Interviewer: The target is a thiol-disulfide isomerase or thioredoxin from Chitinophaga: MNRNFILRLVFIMAGIASASWTYGQHSPTDTATLIHPGDQAPAVTFETAPGKTTTFADYRGKIVFINFFATWCGPCRAEMPSLNERVWLAHKDDPRFVFLAFGREHNWTEVNEFKGKIKVDFPLLPDMKRNVFGKFATAYIPRNVILDENGKVIWESSGFQPEEFEKMIQLLNEKLQKKA

The starting nanobody, numbered sequentially like the target, is: EVQLVESGGGLVQPGGSLRLSCAASGFTDKYALWSWVRQAPGKGLEWIGRISYFGGTIYNPSLKSLVTISRDNSKNTLYLQMNSLRAEDTATYYCARPDDDGDDDGGGDLQGDYWGQGTTVTVSS

This is the structural model for those sequences.
């Protein structure tokens, strides 16, 4: 079999799969996603510790990984071991990296107790009134978003799909390994 | 094999209080949301509120001042405390739990794959 024929078939399937994946990720009628790749991170204040607030603008110069979850969300819980290993533990010591996990409709008590049960090492933050989530979407979790050093969204996904998760990890690793 | 059983209903005077209970058995996902819903005679379903495994509550804003939802995870039991009851609070009260498919919006709706038989509260006028 000719290698050029194989490459053309893979490119066509990858192109079709990318287009289908884009539509499959967010259906043609998807109105739930508000922030898309290429958009600037929204202006919103959130807590990183009780009484300590910040905004996404304070993380300029860093790659920011954002997760939205809820304790009752089965797919959210299912992805968390992979987030812990492949995102947090892989990059937590890199000063250019920030990880923010927001418990949609949860307070500090809930996220802290959940962290003890689910055995993840990354911090869990409250978002009781959807103040942060509501800037990114109107529905559906889990969601993962990556911001580049300029606060621009370079990745957005909802749900837990293994192939898409691997592409997200590849993008994150490429962004953080560029000086190596 | 999964069951939800409400109890604690009955006749109560206007201005009175009641605590309803809902006992659960056979559920595999302890983290699933747990909700109270009611239906007045001849009316549609009205969502009261829900509680997470970790105790976080969200209430129907029109009922928020009248109700308190709590749970005892060691007894696998959900509670609804109602105060200052009025004639319009006469209804059948149900507890409900969704199946373990929490990739949806989850909050503030009537989501539930499993429902109890209900317990009736009558507030005499």
């Amino acid at each position: 079999m000719n290698r050029n024929f194989i490459l053309r078939l893979v490119f066509i399937m990858a192109g079709i799969a990318s287009a289908s994946w884009t539509y499959g990720q967010h259906s043609p009628t998807d109105t739930a996603t508000l922030i898309h790749p290429g958009d600037q991170a929204p202006a919103v204040t959130f807590e990183t510790a009780p009484g300590k607030t910040t905004t996404f603008a304070d993380y300029r110069g860093k790659i920011v990984f954002i997760n939205f979850f809820a304790t009752w969300c089965g797919p959210c819980r299912a992805e968390m071991p992979s987030l812990n290993e492949r995102v947090w533990l892989a990059h937590k010591d890199d000063p250019r990296f920030v990880f923010l996990a927001f418990g949609r409709e949860h307070n500090w008590t809930e996220v802290n107790e959940f962290k003890g049960k689910i055995k993840v090492d990354f911090p869990l933050l409250p978002d009781m009134k959807r103040n942060v989530f509501g800037k990114f979407a109107t529905a559906y979790i889990p969601r993962n978003v990556i911001l580049d050093e300029n606060g621009k969204v370079i990745w957005e996904s909802s749900g837990f799909q293994p192939e898409e998760f691997e592409k997200m990890i590849q993008l994150l690793n490429e962004k953080l390994q560029k000086k190596a | 094999e999964v069951q939800l059983v409400e109890s604690g209903g009955g006749l109560v005077q206007p201005g009175g209080s009641l605590r309803l209970s809902c006992a659960a058995s056979g559920f595999t996902d302890k983290y699933a949301l747990w909700s109270w819903v009611r239906q007045a005679p001849g009316k549609g379903l009205e969502w009261i509120g829900r509680i997470s495994y970790f105790g976080g509550t969200i209430y129907n804003p029109s009922l928020k001042s009248l109700v308190t939802i709590s749970r005892d995870n060691s007894k696998n039991t959900l509670y609804l405390q109602m105060n200052s009851l009025r004639a319009e609070d006469t209804a059948t009260y149900y507890c409900a739990r969704p199946d373990d498919d929490g990739d949806d919006d989850g909050g503030g709706d009537l989501q539930g794959d499993y429902w109890g038989q209900g317990t009736t509260v009558t507030v005499s006028s």

Designer: All structures and binding effects here are computed, not measured.

Interviewer: Would the binder mutant Leu33→Pro/Gly102→Ser bind less well than the start?

Designer: Yes, far less well, by prediction. Leu33 in CDR1 rests against target Trp72, while Gly102 in CDR3 grazes the target's Trp72–Pro75 stretch. The mutant has no reliable pose. Proline may distort CDR1, but neither change is isolated.

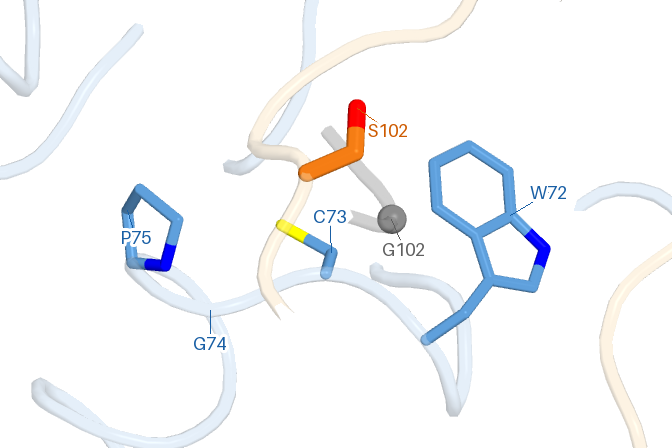
Gly102→Ser near target Trp72, Cys73, Gly74 and Pro75, with the old residue gray, the new orange and the target blue. In every panel, a dashed line is a polar contact in that particular model; only those that persist from model to model count as bonds in the text.

Interviewer: How does Asp29→Ile/Asp103→Met alter the interaction?

Designer: The predicted interaction is greatly diminished, with no dependable placement. Asp29 forms a salt bridge with target Arg77, which isoleucine cannot do. That may matter more than Asp103's faint contacts with target Pro75 and Tyr140.

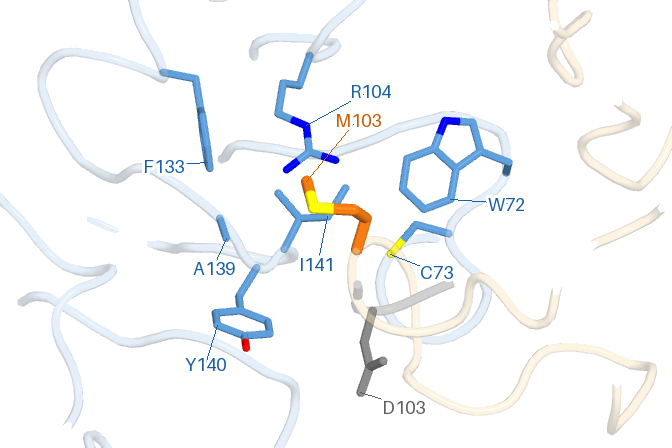
Asp103→Met overlaid on the earlier pose, near target Trp72, Tyr140 and Ile141.

Interviewer: Does Asp113→Ala raise binding?

Designer: It does in the model, and this mutant becomes the incumbent. The pose shifts, but neither residue at this CDR3 position holds a steady target contact, so contacts don't explain the gain.

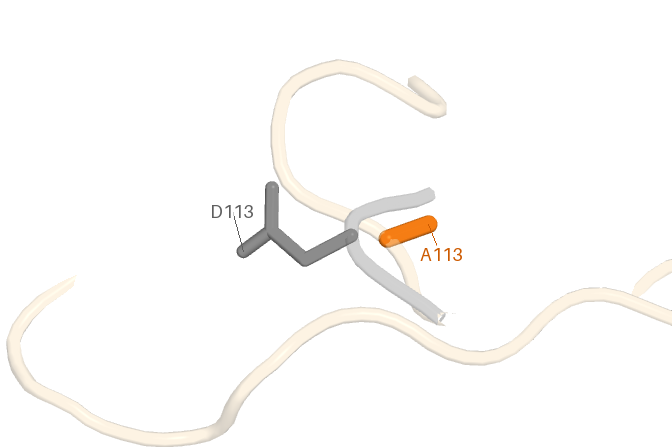
Asp113→Ala, with the old binder overlaid on the new pose and no target residue nearby.

Interviewer: Will Leu33→Pro/Gln111→Gly let the binder engage more strongly?

Designer: No, the prediction is far weaker binding, with no trustworthy pose. Gln111 only brushes target Leu7. Both Pro33 mutants fare badly, which suggests that leucine's packing against target Trp72, or its backbone shape, matters.

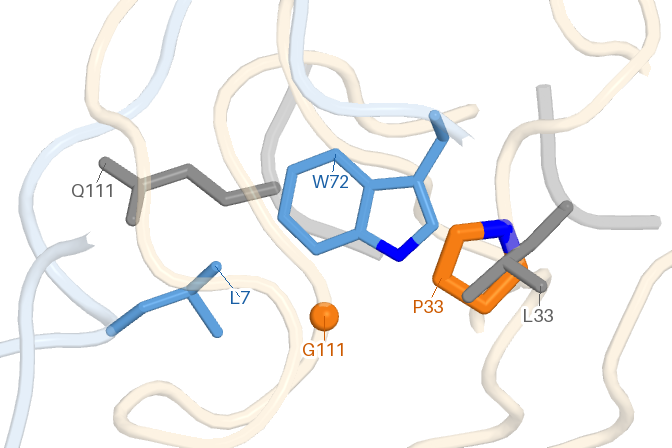
Leu33→Pro/Gln111→Gly with target Leu7 and Trp72.

Interviewer: Briefly, how does Arg50→Tyr/Asp104→Glu change binding?

Designer: It sharply erodes predicted binding and leaves the pose uncertain. In the incumbent, Arg50 in CDR2 lightly touches target Glu105, and Asp104 skims target Trp72 and Ile141. Lost charge attraction or an overlong acidic side chain could be responsible.

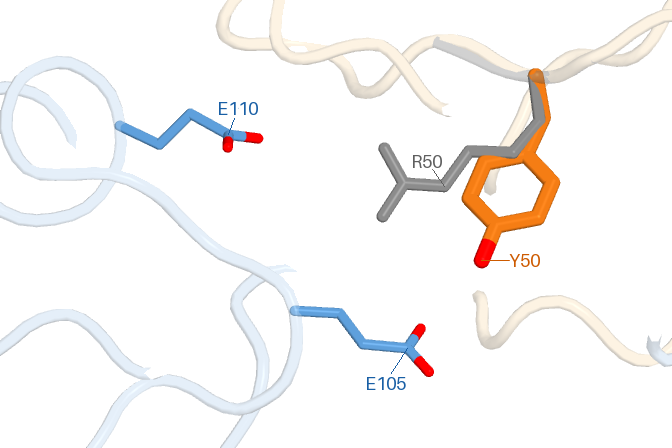
Arg50→Tyr overlaid on the earlier pose, near target Glu105 and Glu110.

Interviewer: Could Ser52→Tyr boost binding?

Designer: No, it is expected to reduce binding severely. Ser52 in CDR2 hydrogen-bonds to target Glu110, and the mutant finds no convincing pose. Tyrosine also has a hydroxyl, but its ring probably cannot fit where serine sits.

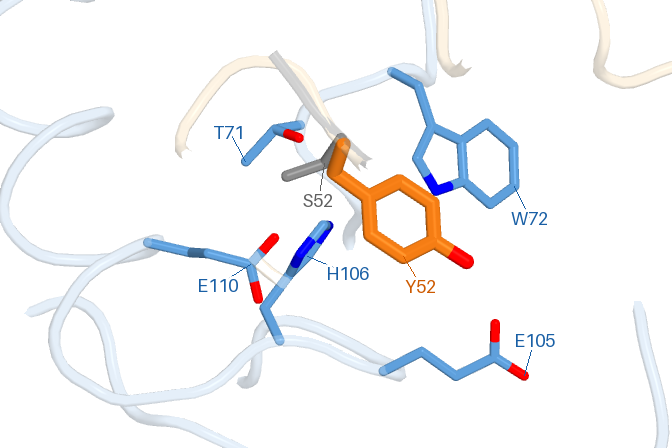
Ser52→Tyr overlaid on the earlier pose, near target Trp72, His106 and Glu110.

Interviewer: Would Ser52→Tyr/Gly107→Glu bind less well than the incumbent?

Designer: Yes, far less well in the model, again without a reliable pose. Gly107 grazes target Glu105, so glutamate might add repulsion, but Tyr52 alone already produces a large loss.

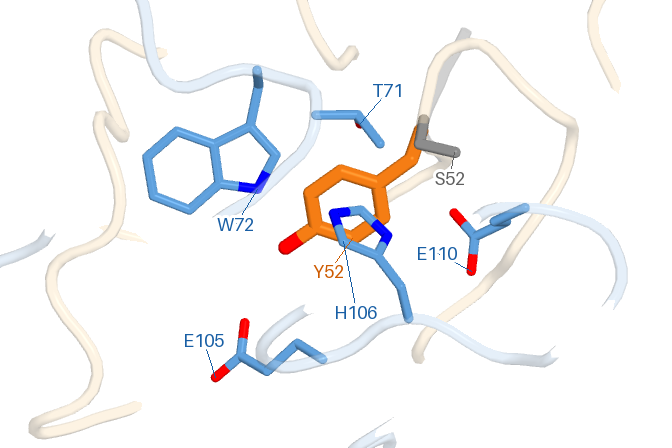
Ser52→Tyr from the double mutant, overlaid on the earlier pose near target Glu105 and Glu110.

Interviewer: How does Ser52→Thr/Asp99→Ser alter the interaction?

Designer: The computed interaction is enhanced, and both changes carry forward. In a shifted pose, Thr52 keeps the hydrogen bond to target Glu110 and adds packing against target Trp72, plausibly through its extra methyl group. Binder position 99 has no lasting contact before or after, though it may still contribute.

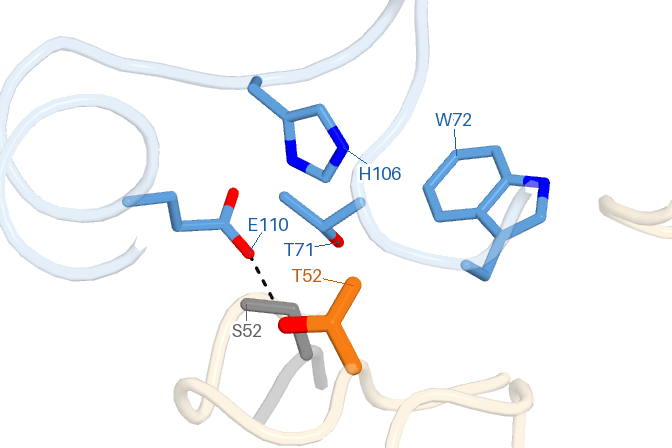
Ser52→Thr among target Thr71, Trp72, His106 and Glu110.

Interviewer: Say whether Asp103→Tyr/Asp105→Arg raises binding.

Designer: It does, by prediction, giving a new incumbent. Asp103 only brushes target Trp72, whereas Tyr103 lies against target Pro75, a good partner for an aromatic ring. Binder position 105 trades a salt bridge with target Arg104 for slight contact with target Tyr140. As the pose moves, binder Arg50 and Gly102 gain hydrogen bonds to the target backbone at Glu105 and Gly74 respectively, and Thr52 settles against target Glu110. Neither change can claim sole credit.

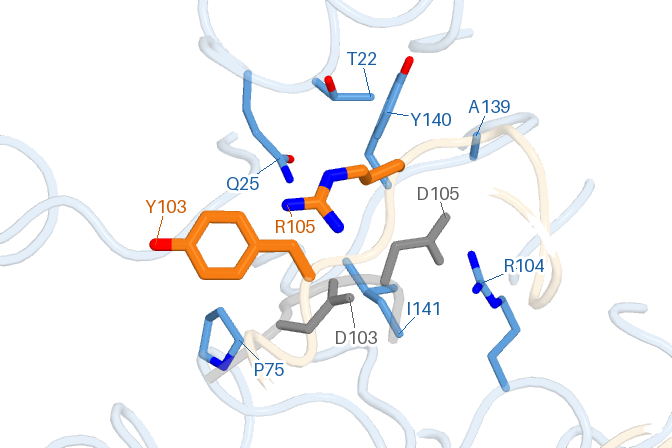
Asp103→Tyr/Asp105→Arg near target Pro75, Arg104 and Tyr140.

Interviewer: Will Thr52→Asn/Gln111→Trp make the binder engage more strongly?

Designer: No, much less strongly, as modelled. Asn52 still bonds to target Glu110 and meets target Trp72, while binder position 111 stays without steady contact. But the binder shifts: Tyr31 and Tyr53 gain packing, while Arg50 and Gly102 lose their bonds to the target backbone and Ile58 leaves target Met128. Keeping the local hydrogen bond is apparently not enough.

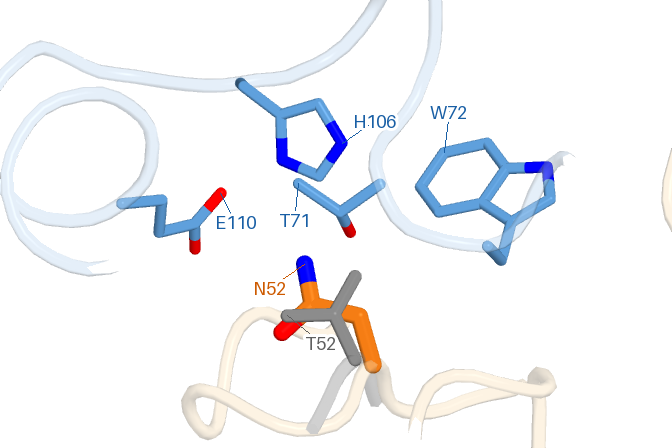
Thr52→Asn among target Thr71, Trp72, His106 and Glu110.

Interviewer: What does Gly102→Leu do to binding?

Designer: It erodes predicted binding. The backbone hydrogen bond to target Gly74 disappears, and leucine finds no steady partner. Binder Arg105 gains packing against target Tyr140, but Thr52, Tyr103 and Asp104 each lose some. Glycine probably allows a close approach that leucine prevents.

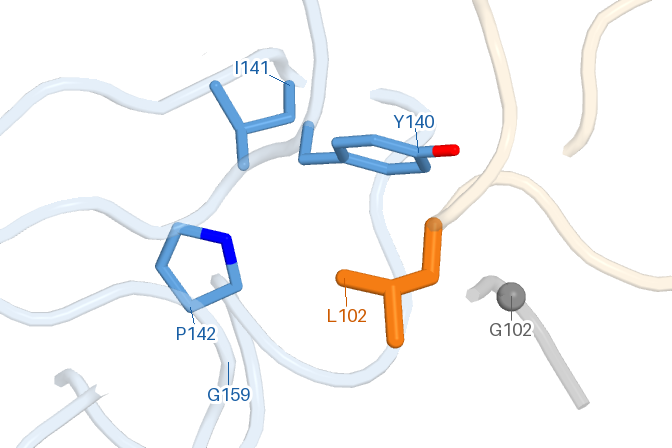
Gly102→Leu near target Tyr140, Ile141 and Pro142, with the old binder overlaid on the new pose.

Interviewer: Could Phe54→Leu/Arg105→Leu strengthen binding?

Designer: No, a large reduction is predicted. Phe54 in CDR2 nestles among target Thr71, Glu110, Glu113, Phe114 and Lys117; the smaller leucine misses Thr71. Binder position 105 moves from grazing target Tyr140 to grazing target Arg130. Binder Tyr31 gains packing, but the Gly102 bond and the packing of Thr52 and Tyr103 go. The ring may fill its site better, though either change could drive the loss.

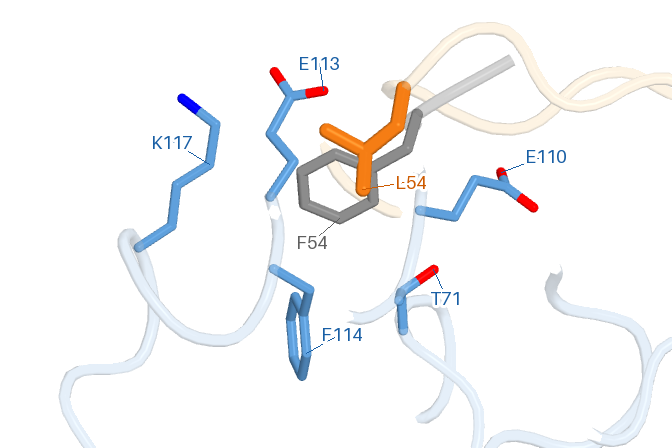
Phe54→Leu among target Thr71, Glu110, Glu113, Phe114 and Lys117.

Interviewer: Would Leu33→Met bind less well?

Designer: No, about as well, by prediction, so the incumbent keeps leucine. Methionine also rests against target Trp72, although the pose shifts and binder Thr52 loses its packing against target Glu110. Either hydrophobic chain seems to suit the tryptophan.

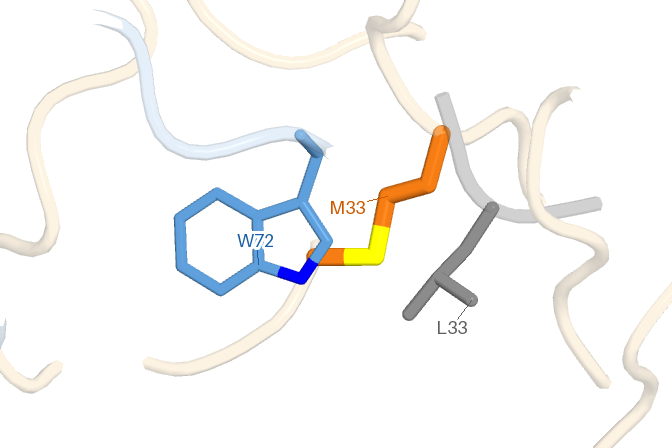
Leu33→Met beside target Trp72.

Interviewer: How does Gly106→Gln/Gln111→Asn affect the interaction?

Designer: The modelled interaction is diminished. Gly106 skims target Ala139 and Tyr140; glutamine makes similarly faint contacts around Ala139, and Asn111 just reaches target Arg8. Binder Tyr114 picks up target Ile6, but Gly102 and Tyr103 lose their hold on target Gly74 and Pro75, which probably costs more.

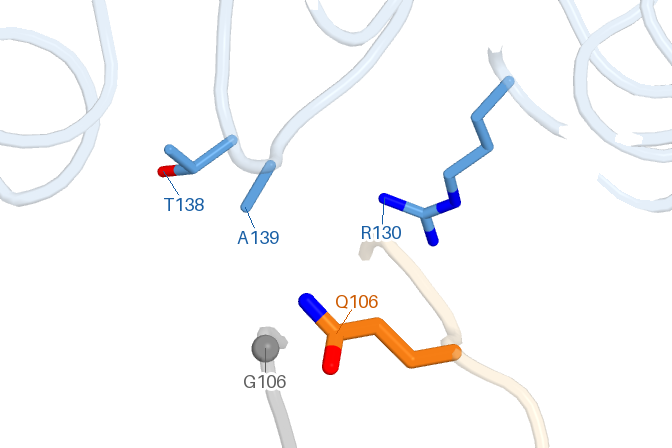
Gly106→Gln near target Arg130, Thr138 and Ala139, with the old binder overlaid on the new pose.

Interviewer: Does Tyr31→Arg raise binding?

Designer: It doesn't; predicted binding falls steeply, and no credible pose emerges. Tyr31 in CDR1 lies against target Arg77. Replacing that ring with another positive charge plausibly turns packing into repulsion.

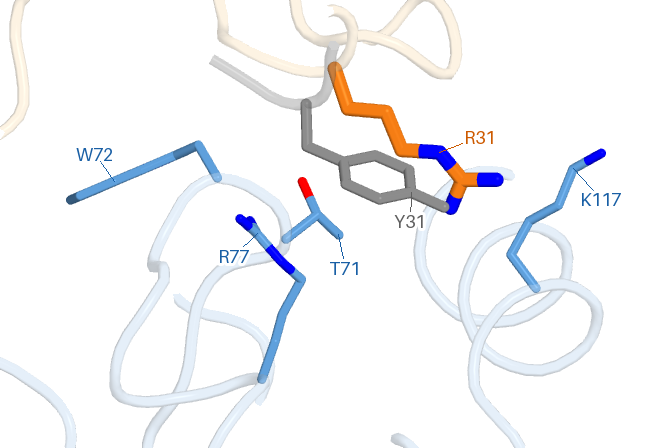
Tyr31→Arg overlaid on the earlier pose, near target Arg77 and Lys117.

Interviewer: Will Asp104→Gly/Arg105→His let the binder engage more strongly?

Designer: No, far less strongly in the model, with the pose unresolved. In the incumbent, binder Asp104 forms a salt bridge with target Arg104, sits against target Trp72, Tyr140 and Ile141, and hydrogen-bonds to the backbone of Tyr140 and Ile141. Its own backbone bonds to target Gln25. Removing that side chain likely matters more than altering Arg105's light touch on target Tyr140, though the changes aren't separated.

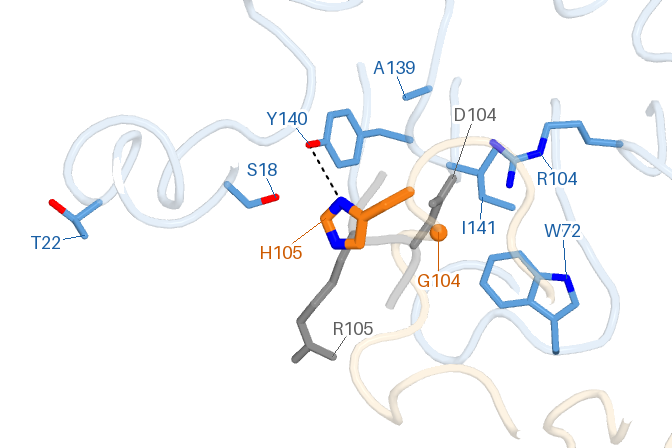
Asp104→Gly/Arg105→His near target Trp72, Arg104, Tyr140 and Ile141.

Interviewer: Which design is best overall?

Designer: The one carrying Ser52→Thr/Asp99→Ser/Asp103→Tyr/Asp105→Arg/Asp113→Ala, which has a confidently modelled interface and is predicted to bind far better than the start: EVQLVESGGGLVQPGGSLRLSCAASGFTDKYALWSWVRQAPGKGLEWIGRITYFGGTIYNPSLKSLVTISRDNSKNTLYLQMNSLRAEDTATYYCARPSDDGYDRGGGDLQGAYWGQGTTVTVSS

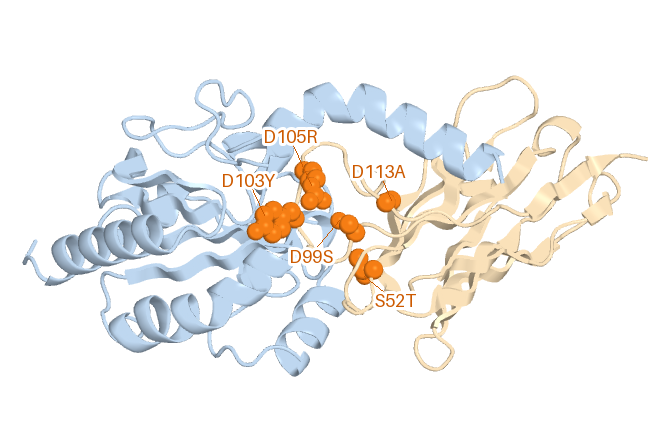
The final complex, with the target pale blue, the binder pale orange and the changed side chains as orange spheres.

Interviewer: What does this target want from a binder?

Designer: In CDR1, the predictions favor acidic Asp29 and aromatic Tyr31 against target Arg77, and leucine or methionine at 33 against target Trp72. In CDR2, they favor Arg50 and Ile58 beside target Glu105, a small hydroxyl-bearing residue at 52 for target Glu110, and Phe54's ring against the helix containing Glu110. In CDR3, they favor Gly102 for backbone pairing with target Gly74, an aromatic at 103 over target Pro75, and a short acid at 104 facing target Arg104.

They disfavor proline at binder position 33, bulk at 52 or 102, and arginine at 31. Every improvement removes aspartate from CDR3, hinting that less negative charge helps there, provided Asp104 stays. Many of these preferences rest on paired changes, so they remain inferences.